The starting design is a nanobody that sits against a helical stretch and neighbouring loops of its target, the restriction system protein Mrr-like N-terminal domain-containing protein from a Poribacteria bacterium. The structures and binding effects described here are plausible, but all are computed rather than measured.

Target: MSITGKKELEKPILEILADGKEWERMALVVELASRLSLTDAELSEGLGGRHAETISKSKLYRYANRAMEDLQVDGFIENPEHGIWRIKT

Starting design: QVQLVESGGGLVQPRGSLRLSCAASGFVSSIIFMSWYRQAPGKEREMVSTILSDDGRTNYSDSVKGRFTISRDNAKNTVYLHMNSLKPEDTAVYYCNAVTLRERPWGQGTQVTVSS

In silico complex, binder last:
Amino acid sequence: MSITGKKELEKPILEILADGKEWERMALVVELASRLSLTDAELSEGLGGRHAETISKSKLYRYANRAMEDLQVDGFIENPEHGIWRIKT
Amino acid sequence: QVQLVESGGGLVQPRGSLRLSCAASGFVSSIIFMSWYRQAPGKEREMVSTILSDDGRTNYSDSVKGRFTISRDNAKNTVYLHMNSLKPEDTAVYYCNAVTLRERPWGQGTQVTVSS
């Protein structure tokens, strides 16, 4: 299924972080892809219709980062060190 | 808006058992997961256990694994923390928390005291 925006990622991101553990950014994105059952084709979708040759160029990665920033600003999650995320305690 | 009310705290002897309840009301269908936290005197609040609304998946801190069980009664919109093999270091105020896309409400807390 194609990801249409950052908003739809907020719930699954919160569900991943519900374990209360620290998650490295790429590990979180990989887990998110798994929980969303994304295909290789969907993981290869970049912004603006471009092909994403790596996960870091994918729509998933870009929208996940934007969703995490919004969740942090809204007080749901925290970034205790660069690239590390967890539910706010 | 979601409101949470804890109950079931009290004084218990070491190796005893206790069940905490957290009753949720309001817009309960918006809850993504519910958690128990605890805070002992002079310590930071820490996560104890979590249960996800959609699939019931649970998580536990290492300090309580094997001793505590979280469960949910969907008909009552209530989450329980079943505490067994209690130790003096489990003494704390226990807080219920819920996460929605709009808010993270907290209960008022319930005191658990394990006498040594």

Numbering is sequential along each chain and follows no antibody scheme. The binder's CDR1 and CDR2 loops cover the target's helical residues K11, L14, E15, A18 and D19, while CDR3 spans from the helix to target F76 and K88. In the framework, binder Y37 rests on target T89.

Design 1. Binder I32 touches target K11 and E15, N59 touches target D19, and R104 lies against target F76 while hydrogen bonding to the target's K88 backbone. What does I32D + N59Y + R104N do?

Prediction: This is a far poorer predicted binder, with no reliable placement on the target. An aspartate near target E15 or the loss of arginine's reach could be responsible, but the edits cannot be separated.

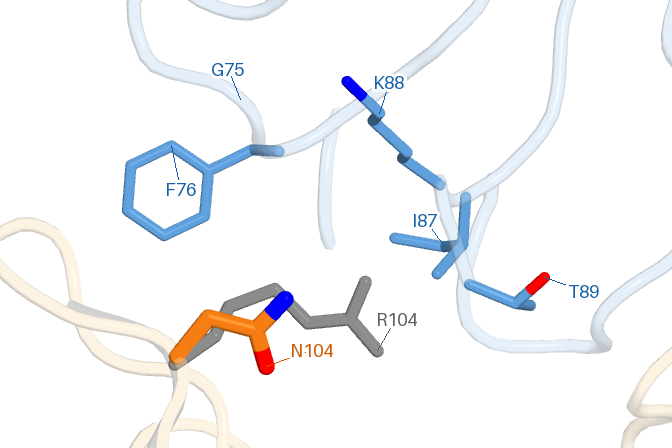
R104N is shown near target F76 and K88, with the old side chain gray, the new one orange and target residues blue. Throughout, dashed lines are the polar contacts of just the one model drawn; some don't hold up in repeat predictions, and the text doesn't count them.

Design 2. In CDR1, binder F33 nestles against target L14, A18 and I87. How does F33W fare?

Prediction: The edit is predicted to diminish binding sharply, and no dependable pose emerges. Tryptophan's double ring may be too large for this hydrophobic patch.

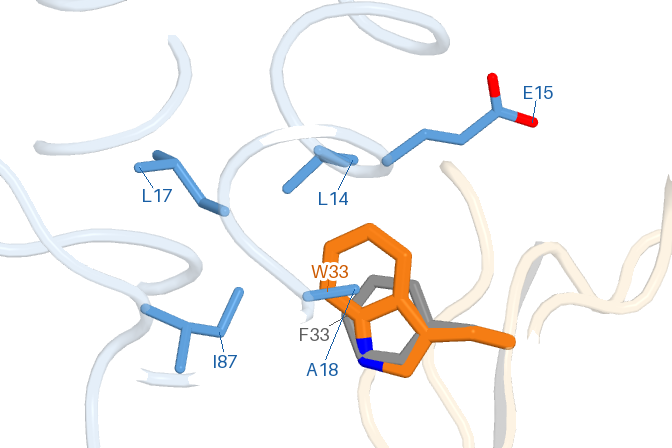
F33W is laid onto the parent's pose beside target L14, A18 and I87.

Design 3. Binder I32 contacts target K11 and E15, L52 also meets E15, and T100 grazes target L14 and F76. What follows from I32P + L52Y + T100R?

Prediction: The result is a much poorer predicted binder whose position is uncertain. Proline might distort CDR1, or the larger side chains might crowd the interface.

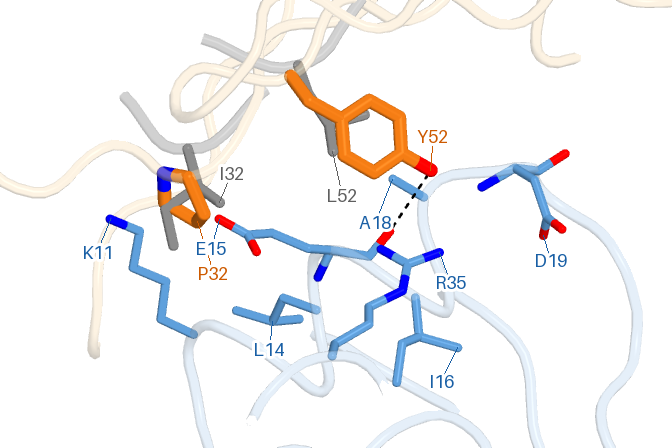
L52Y and I32P appear with target K11, E15 and A18.

Design 4. F33I puts a branched aliphatic side chain where the binder's ring meets target L14, A18 and I87. What is the effect?

Prediction: Modelled binding is greatly diminished, with no trustworthy pose. Hydrophobicity alone seems insufficient, perhaps because isoleucine lacks the ring's reach and flat shape.

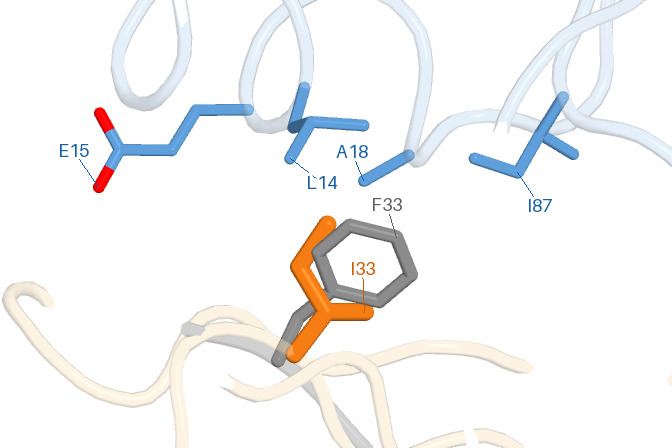
F33I is overlaid on the parent's pose near target L14, A18 and I87.

Design 5. In CDR3, binder E103 only brushes target F76. What happens with E103D?

Prediction: Shortening the acid by one carbon is predicted to diminish binding severely, leaving the pose unresolved. So light a contact does not explain the loss.

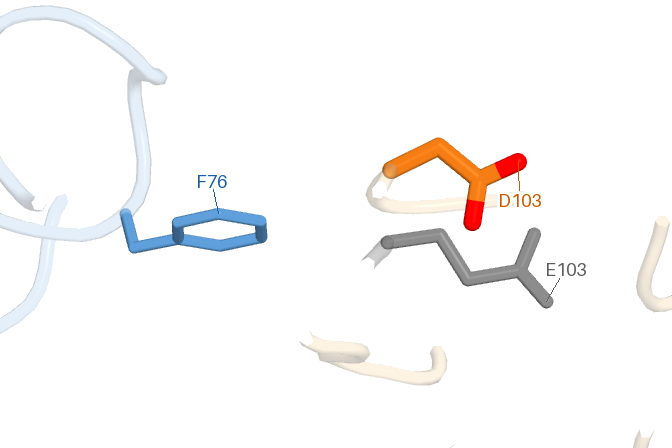
E103D is shown beside target F76.

Design 6. Binder V99, also in CDR3, rests against target L14 and F76. How does V99F compare with the parent, the best design so far?

Prediction: It is a poorer predicted binder. F99 touches target F76 and I87, and binder R104 gains a hydrogen bond to the target's G75 backbone, but binder L101 loses target E10 and K11. The ring probably pushes CDR3 away from the helix.

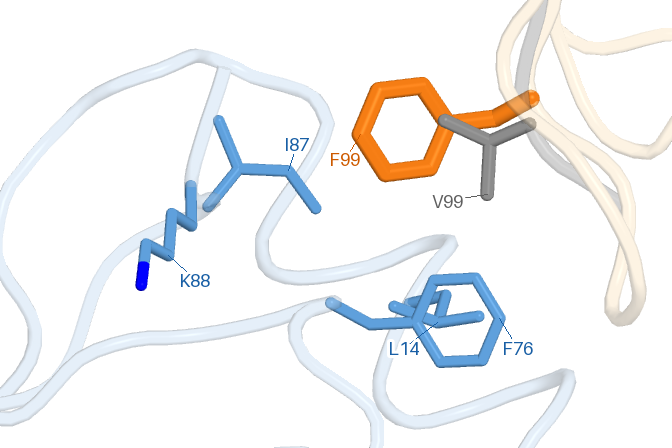
V99F is drawn among target L14, F76, I87 and K88.

Design 7. Binder T50 touches target A18 and hydrogen bonds to its backbone, R57 lies near target R35, and L101 leans on target E10 and K11. What does T50W + R57L + L101Y do?

Prediction: The combination is predicted to diminish binding greatly and cannot be placed with confidence. Replacing a small hydroxyl-bearing residue with tryptophan is one plausible cause, though it is not tested alone.

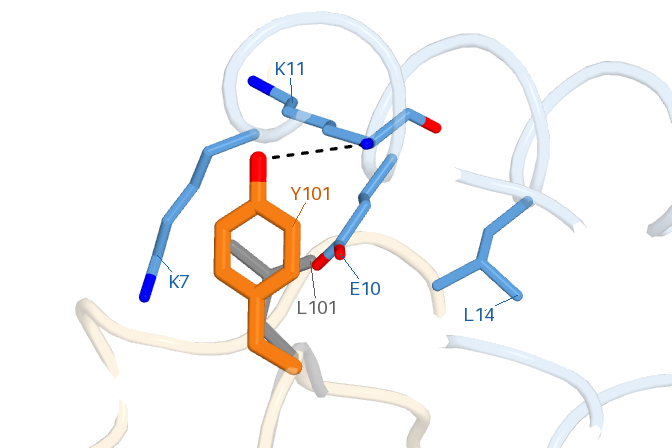
L101Y appears with target K7, E10, K11 and L14.

Design 8. Binder F33 covers target L14, A18 and I87, T100 skims target L14 and F76, and L101 meets target E10 and K11. How does F33Y + T100I + L101R fare?

Prediction: This design is a far poorer predicted binder, without a settled pose. Burying tyrosine's hydroxyl or bringing arginine near target K11 could each be costly.

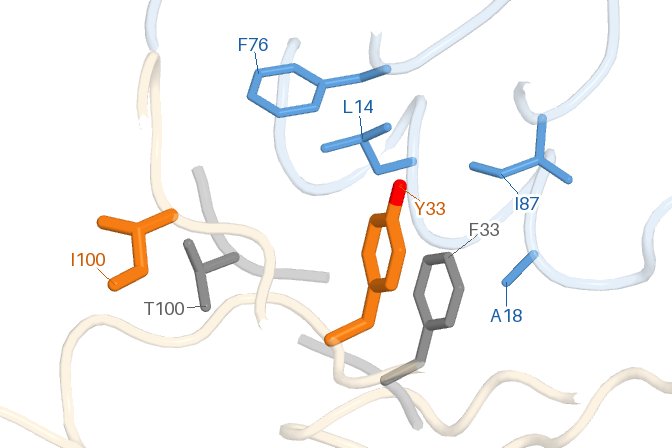
F33Y and T100I are shown with target L14, A18, F76 and I87.

Design 9. Binder I32 lies on target K11 and E15, T50 bonds to the target's A18 backbone, and T100 lightly touches target L14 and F76. What comes of I32Y + T50V + T100I?

Prediction: Computed binding is much diminished, and no clear arrangement emerges. Valine resembles threonine in shape but has no hydroxyl for hydrogen bonding, which may matter, as may either accompanying edit.

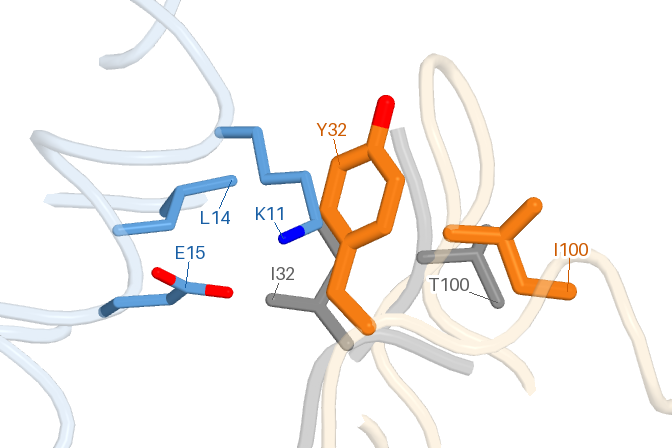
I32Y and T100I are drawn near target K11, L14 and E15.

Design 10. V99S places a small polar residue where the binder's valine contacts target L14 and F76. What is the outcome?

Prediction: Serine makes a far poorer predicted binder with no reliable pose. Taken with V99F, this suggests that the site needs a nonpolar side chain of modest size.

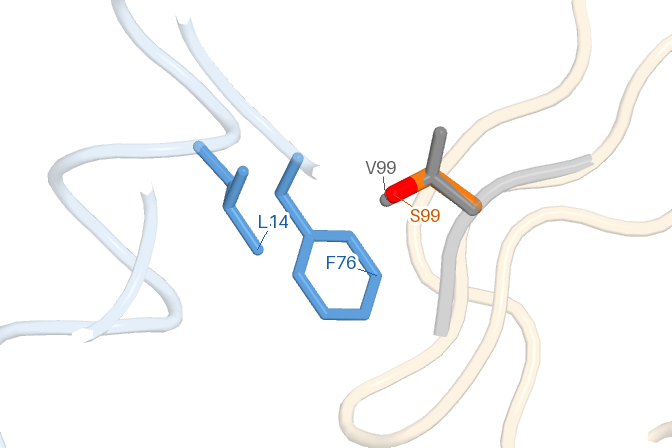
V99S is laid onto the parent's pose beside target L14 and F76.

Design 11. In the binder's CDR2, L52 touches target E15, G56 has no lasting contact, and R57 sits near target R35. What does L52M + G56D + R57Q do?

Prediction: Together the edits are predicted to boost binding, and this design becomes the parent. M52 reaches both target E15 and A18, while D56 and Q57 make no consistent contact. The pairing of positive charges at target R35 disappears, as does another between binder K65 and target K21. Less repulsion and broader packing may both help.

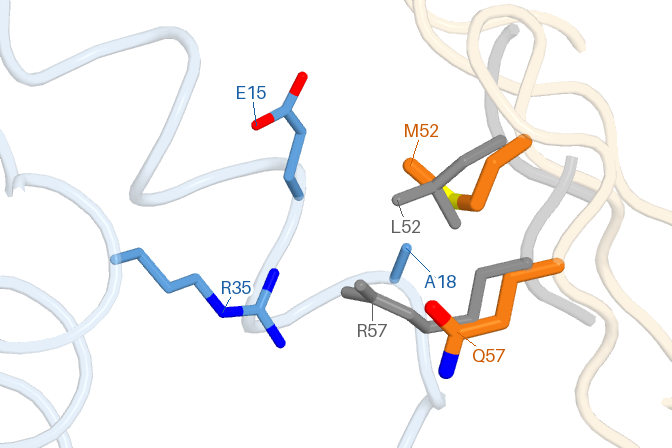
L52M and R57Q appear with target E15, A18 and R35.

Design 12. Binder D54 is close to the similarly charged target E15, V99 contacts target L14 and F76, and E103 grazes F76. How does D54N + V99I + E103A compare?

Prediction: It is a much poorer predicted binder. N54 brushes target E15, and I99 and A103 keep their predecessors' partners. The contacts leave the loss unexplained, especially since an apparent repulsion is removed.

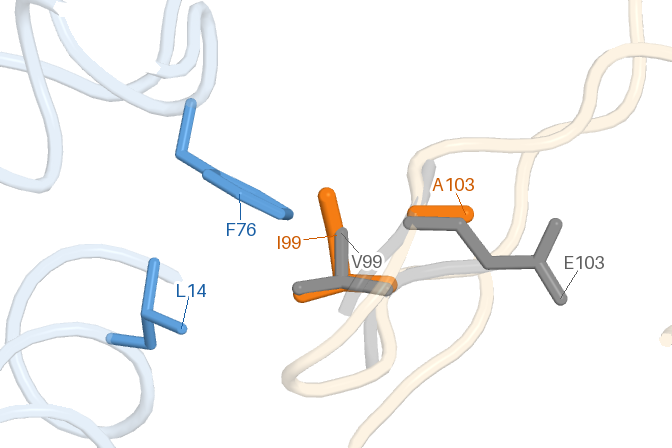
V99I and E103A are shown beside target L14 and F76.

Design 13. Binder Q57 has no persistent contact with the target. What happens when Q57R restores the original residue?

Prediction: The reversal is predicted to diminish binding. R57 again lies near target R35, so repulsion is the likely cause. This isolated edit suggests that glutamine supplies at least part of the gain in design 11.

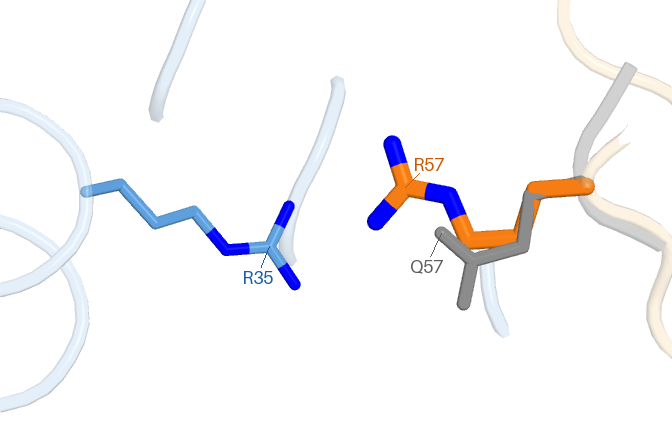
Q57R is drawn next to target R35.

Design 14. Binder F33 sits on target L14, A18 and I87, D54 is near target E15, and E103 skims target F76. What follows from F33I + D54N + E103Q?

Prediction: Expected binding is sharply diminished, and the pose is uncertain. F33I alone does similar damage in the starting design, so it may suffice here, and little can be learned about the other edits.

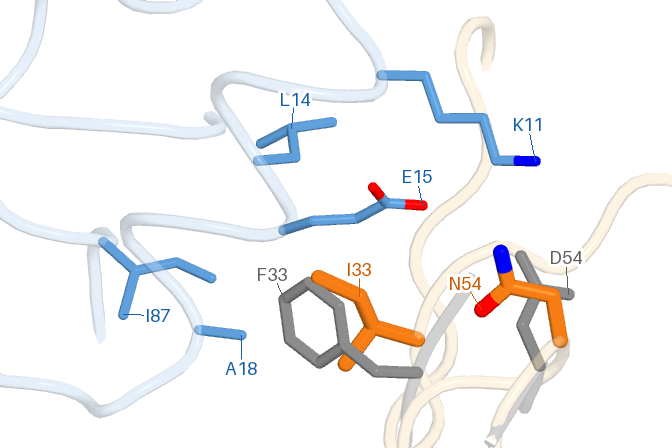
F33I and D54N appear with target K11, L14, E15, A18 and I87.

Design 15. Binder V28 and Q57 lack steady contacts, while R104 lies along target F76 and bonds to the target's K88 backbone. How does V28T + Q57R + R104T fare?

Prediction: This is a far poorer predicted binder. T28 makes no lasting contact, R57 approaches target R35, and T104 keeps F76 but loses the hydrogen bond. Binder V99 also loses target L14 and F76, and framework R45 loses its bond to the target's T89 backbone. The drop exceeds that of Q57R alone, possibly because threonine is too short to anchor CDR3.

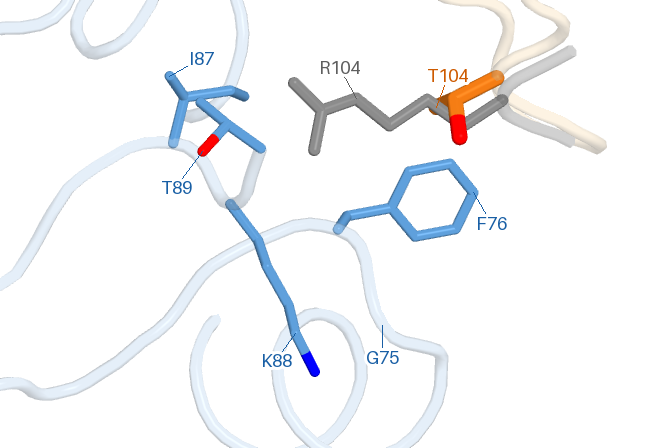
R104T is shown with target F76, K88 and T89.

Design 16. In CDR3, binder R102 makes only glancing contact with target F76. What does the charge reversal R102D do?

Prediction: The edit is predicted to boost binding and is carried into the new parent. D102 still just brushes F76, and binder K65 returns to the vicinity of target K21, so direct contacts do not explain the gain. Longer-range electrostatics or a change in the loop's preferred shape might.

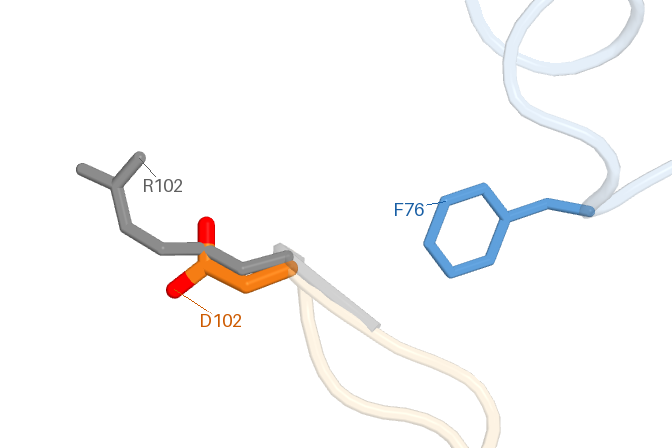
R102D is drawn beside target F76.

Design 17. Binder F33 touches target L14, A18 and I87, T50 bonds to the A18 backbone, and M52 spans target E15 and A18. What comes of F33L + T50F + M52D?

Prediction: A much poorer predicted binder results, with no dependable placement. All three edits alter packing around target A18, and one puts an acid near E15, so any could contribute.

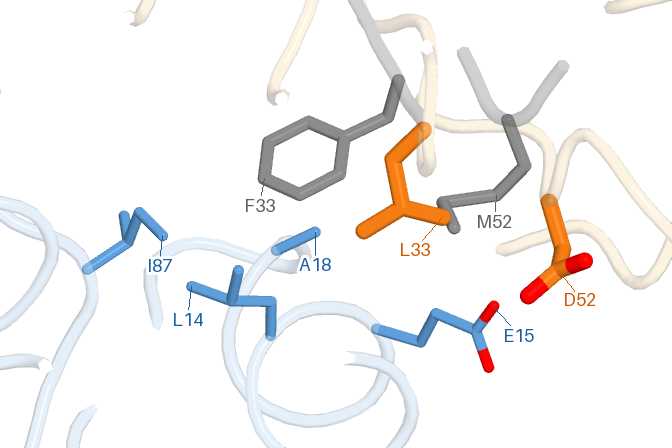
F33L and M52D appear among target L14, E15, A18 and I87.

Design 18. Binder L101 rests on target E10 and K11 in the helix. How does L101F compare?

Prediction: Phenylalanine is predicted to diminish binding. F101 leaves both helical partners and merely grazes target F76. Leucine probably fits the carbon portions of those charged side chains better than a rigid ring does.

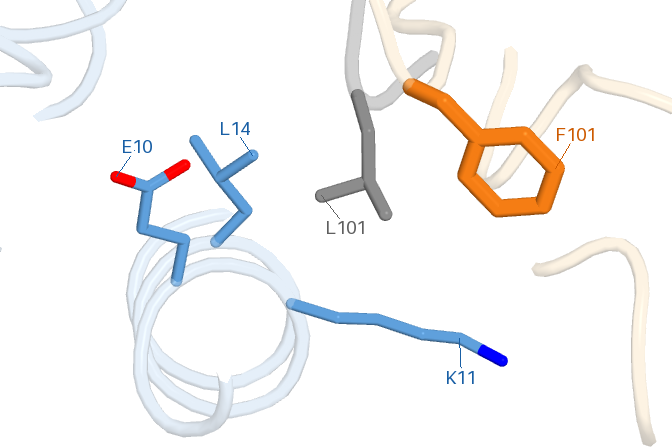
L101F is shown near target E10, K11 and L14.

Design 19. F33S puts a small hydroxyl-bearing residue where the binder contacts target L14, A18 and I87. What is the effect?

Prediction: The design is a far poorer predicted binder, and its pose shifts. S33 touches target A18 and bonds to its backbone, while binder T50 loses that bond. Binder I32 trades target K11 for A18, T50 and M52 gain target D19, and R45 loses its bond to target T89. The new contacts apparently cannot replace the ring's hydrophobic packing.

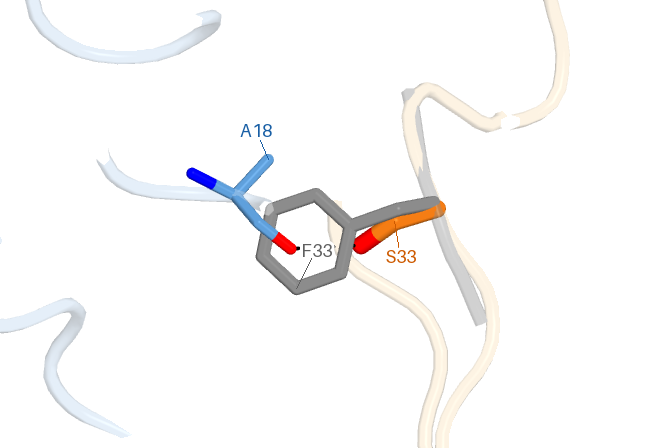
F33S is shown by target A18, with the parent laid onto the new pose.

The best design overall is design 16, which carries L52M + G56D + R57Q + R102D. It is a far better predicted binder than the start, and its interface is modelled with confidence.

Final design: QVQLVESGGGLVQPRGSLRLSCAASGFVSSIIFMSWYRQAPGKEREMVSTIMSDDDQTNYSDSVKGRFTISRDNAKNTVYLHMNSLKPEDTAVYYCNAVTLDERPWGQGTQVTVSS

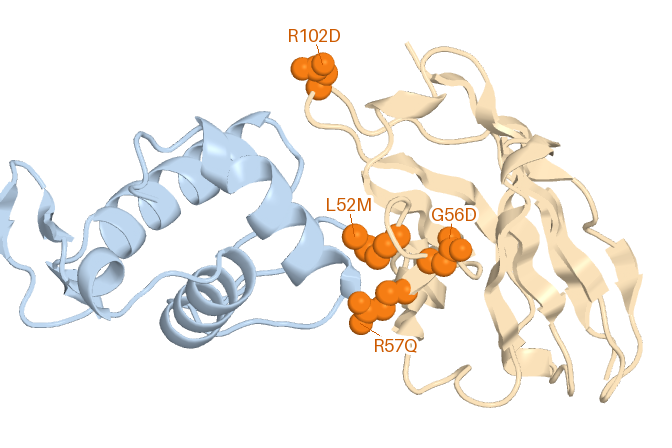
The whole final complex shows the target in pale blue and the binder in pale orange, with side chains that differ from the start as orange spheres.

The predictions favor a binder that keeps a closely fitted hydrophobic centre: phenylalanine at 33 over target L14, A18 and I87, valine at 99 against target L14 and F76, and leucine at 101 along target E10 and K11. Binder I32 and M52 extend the packing on the helix. Around this centre, binder T50, R104 and R45 hydrogen bond to the target backbone at A18, K88 and T89 respectively, which suggests keeping a small hydroxyl at 50 and long hydrogen bond donors at the other two, although none is edited alone.

At the rim, the predictions favor glutamine over arginine at binder position 57, aspartate over arginine at 102, and glutamate over aspartate at 103. They argue against placing positive charge near target R35, resizing the central side chains, or exchanging their nonpolar packing for small polar groups.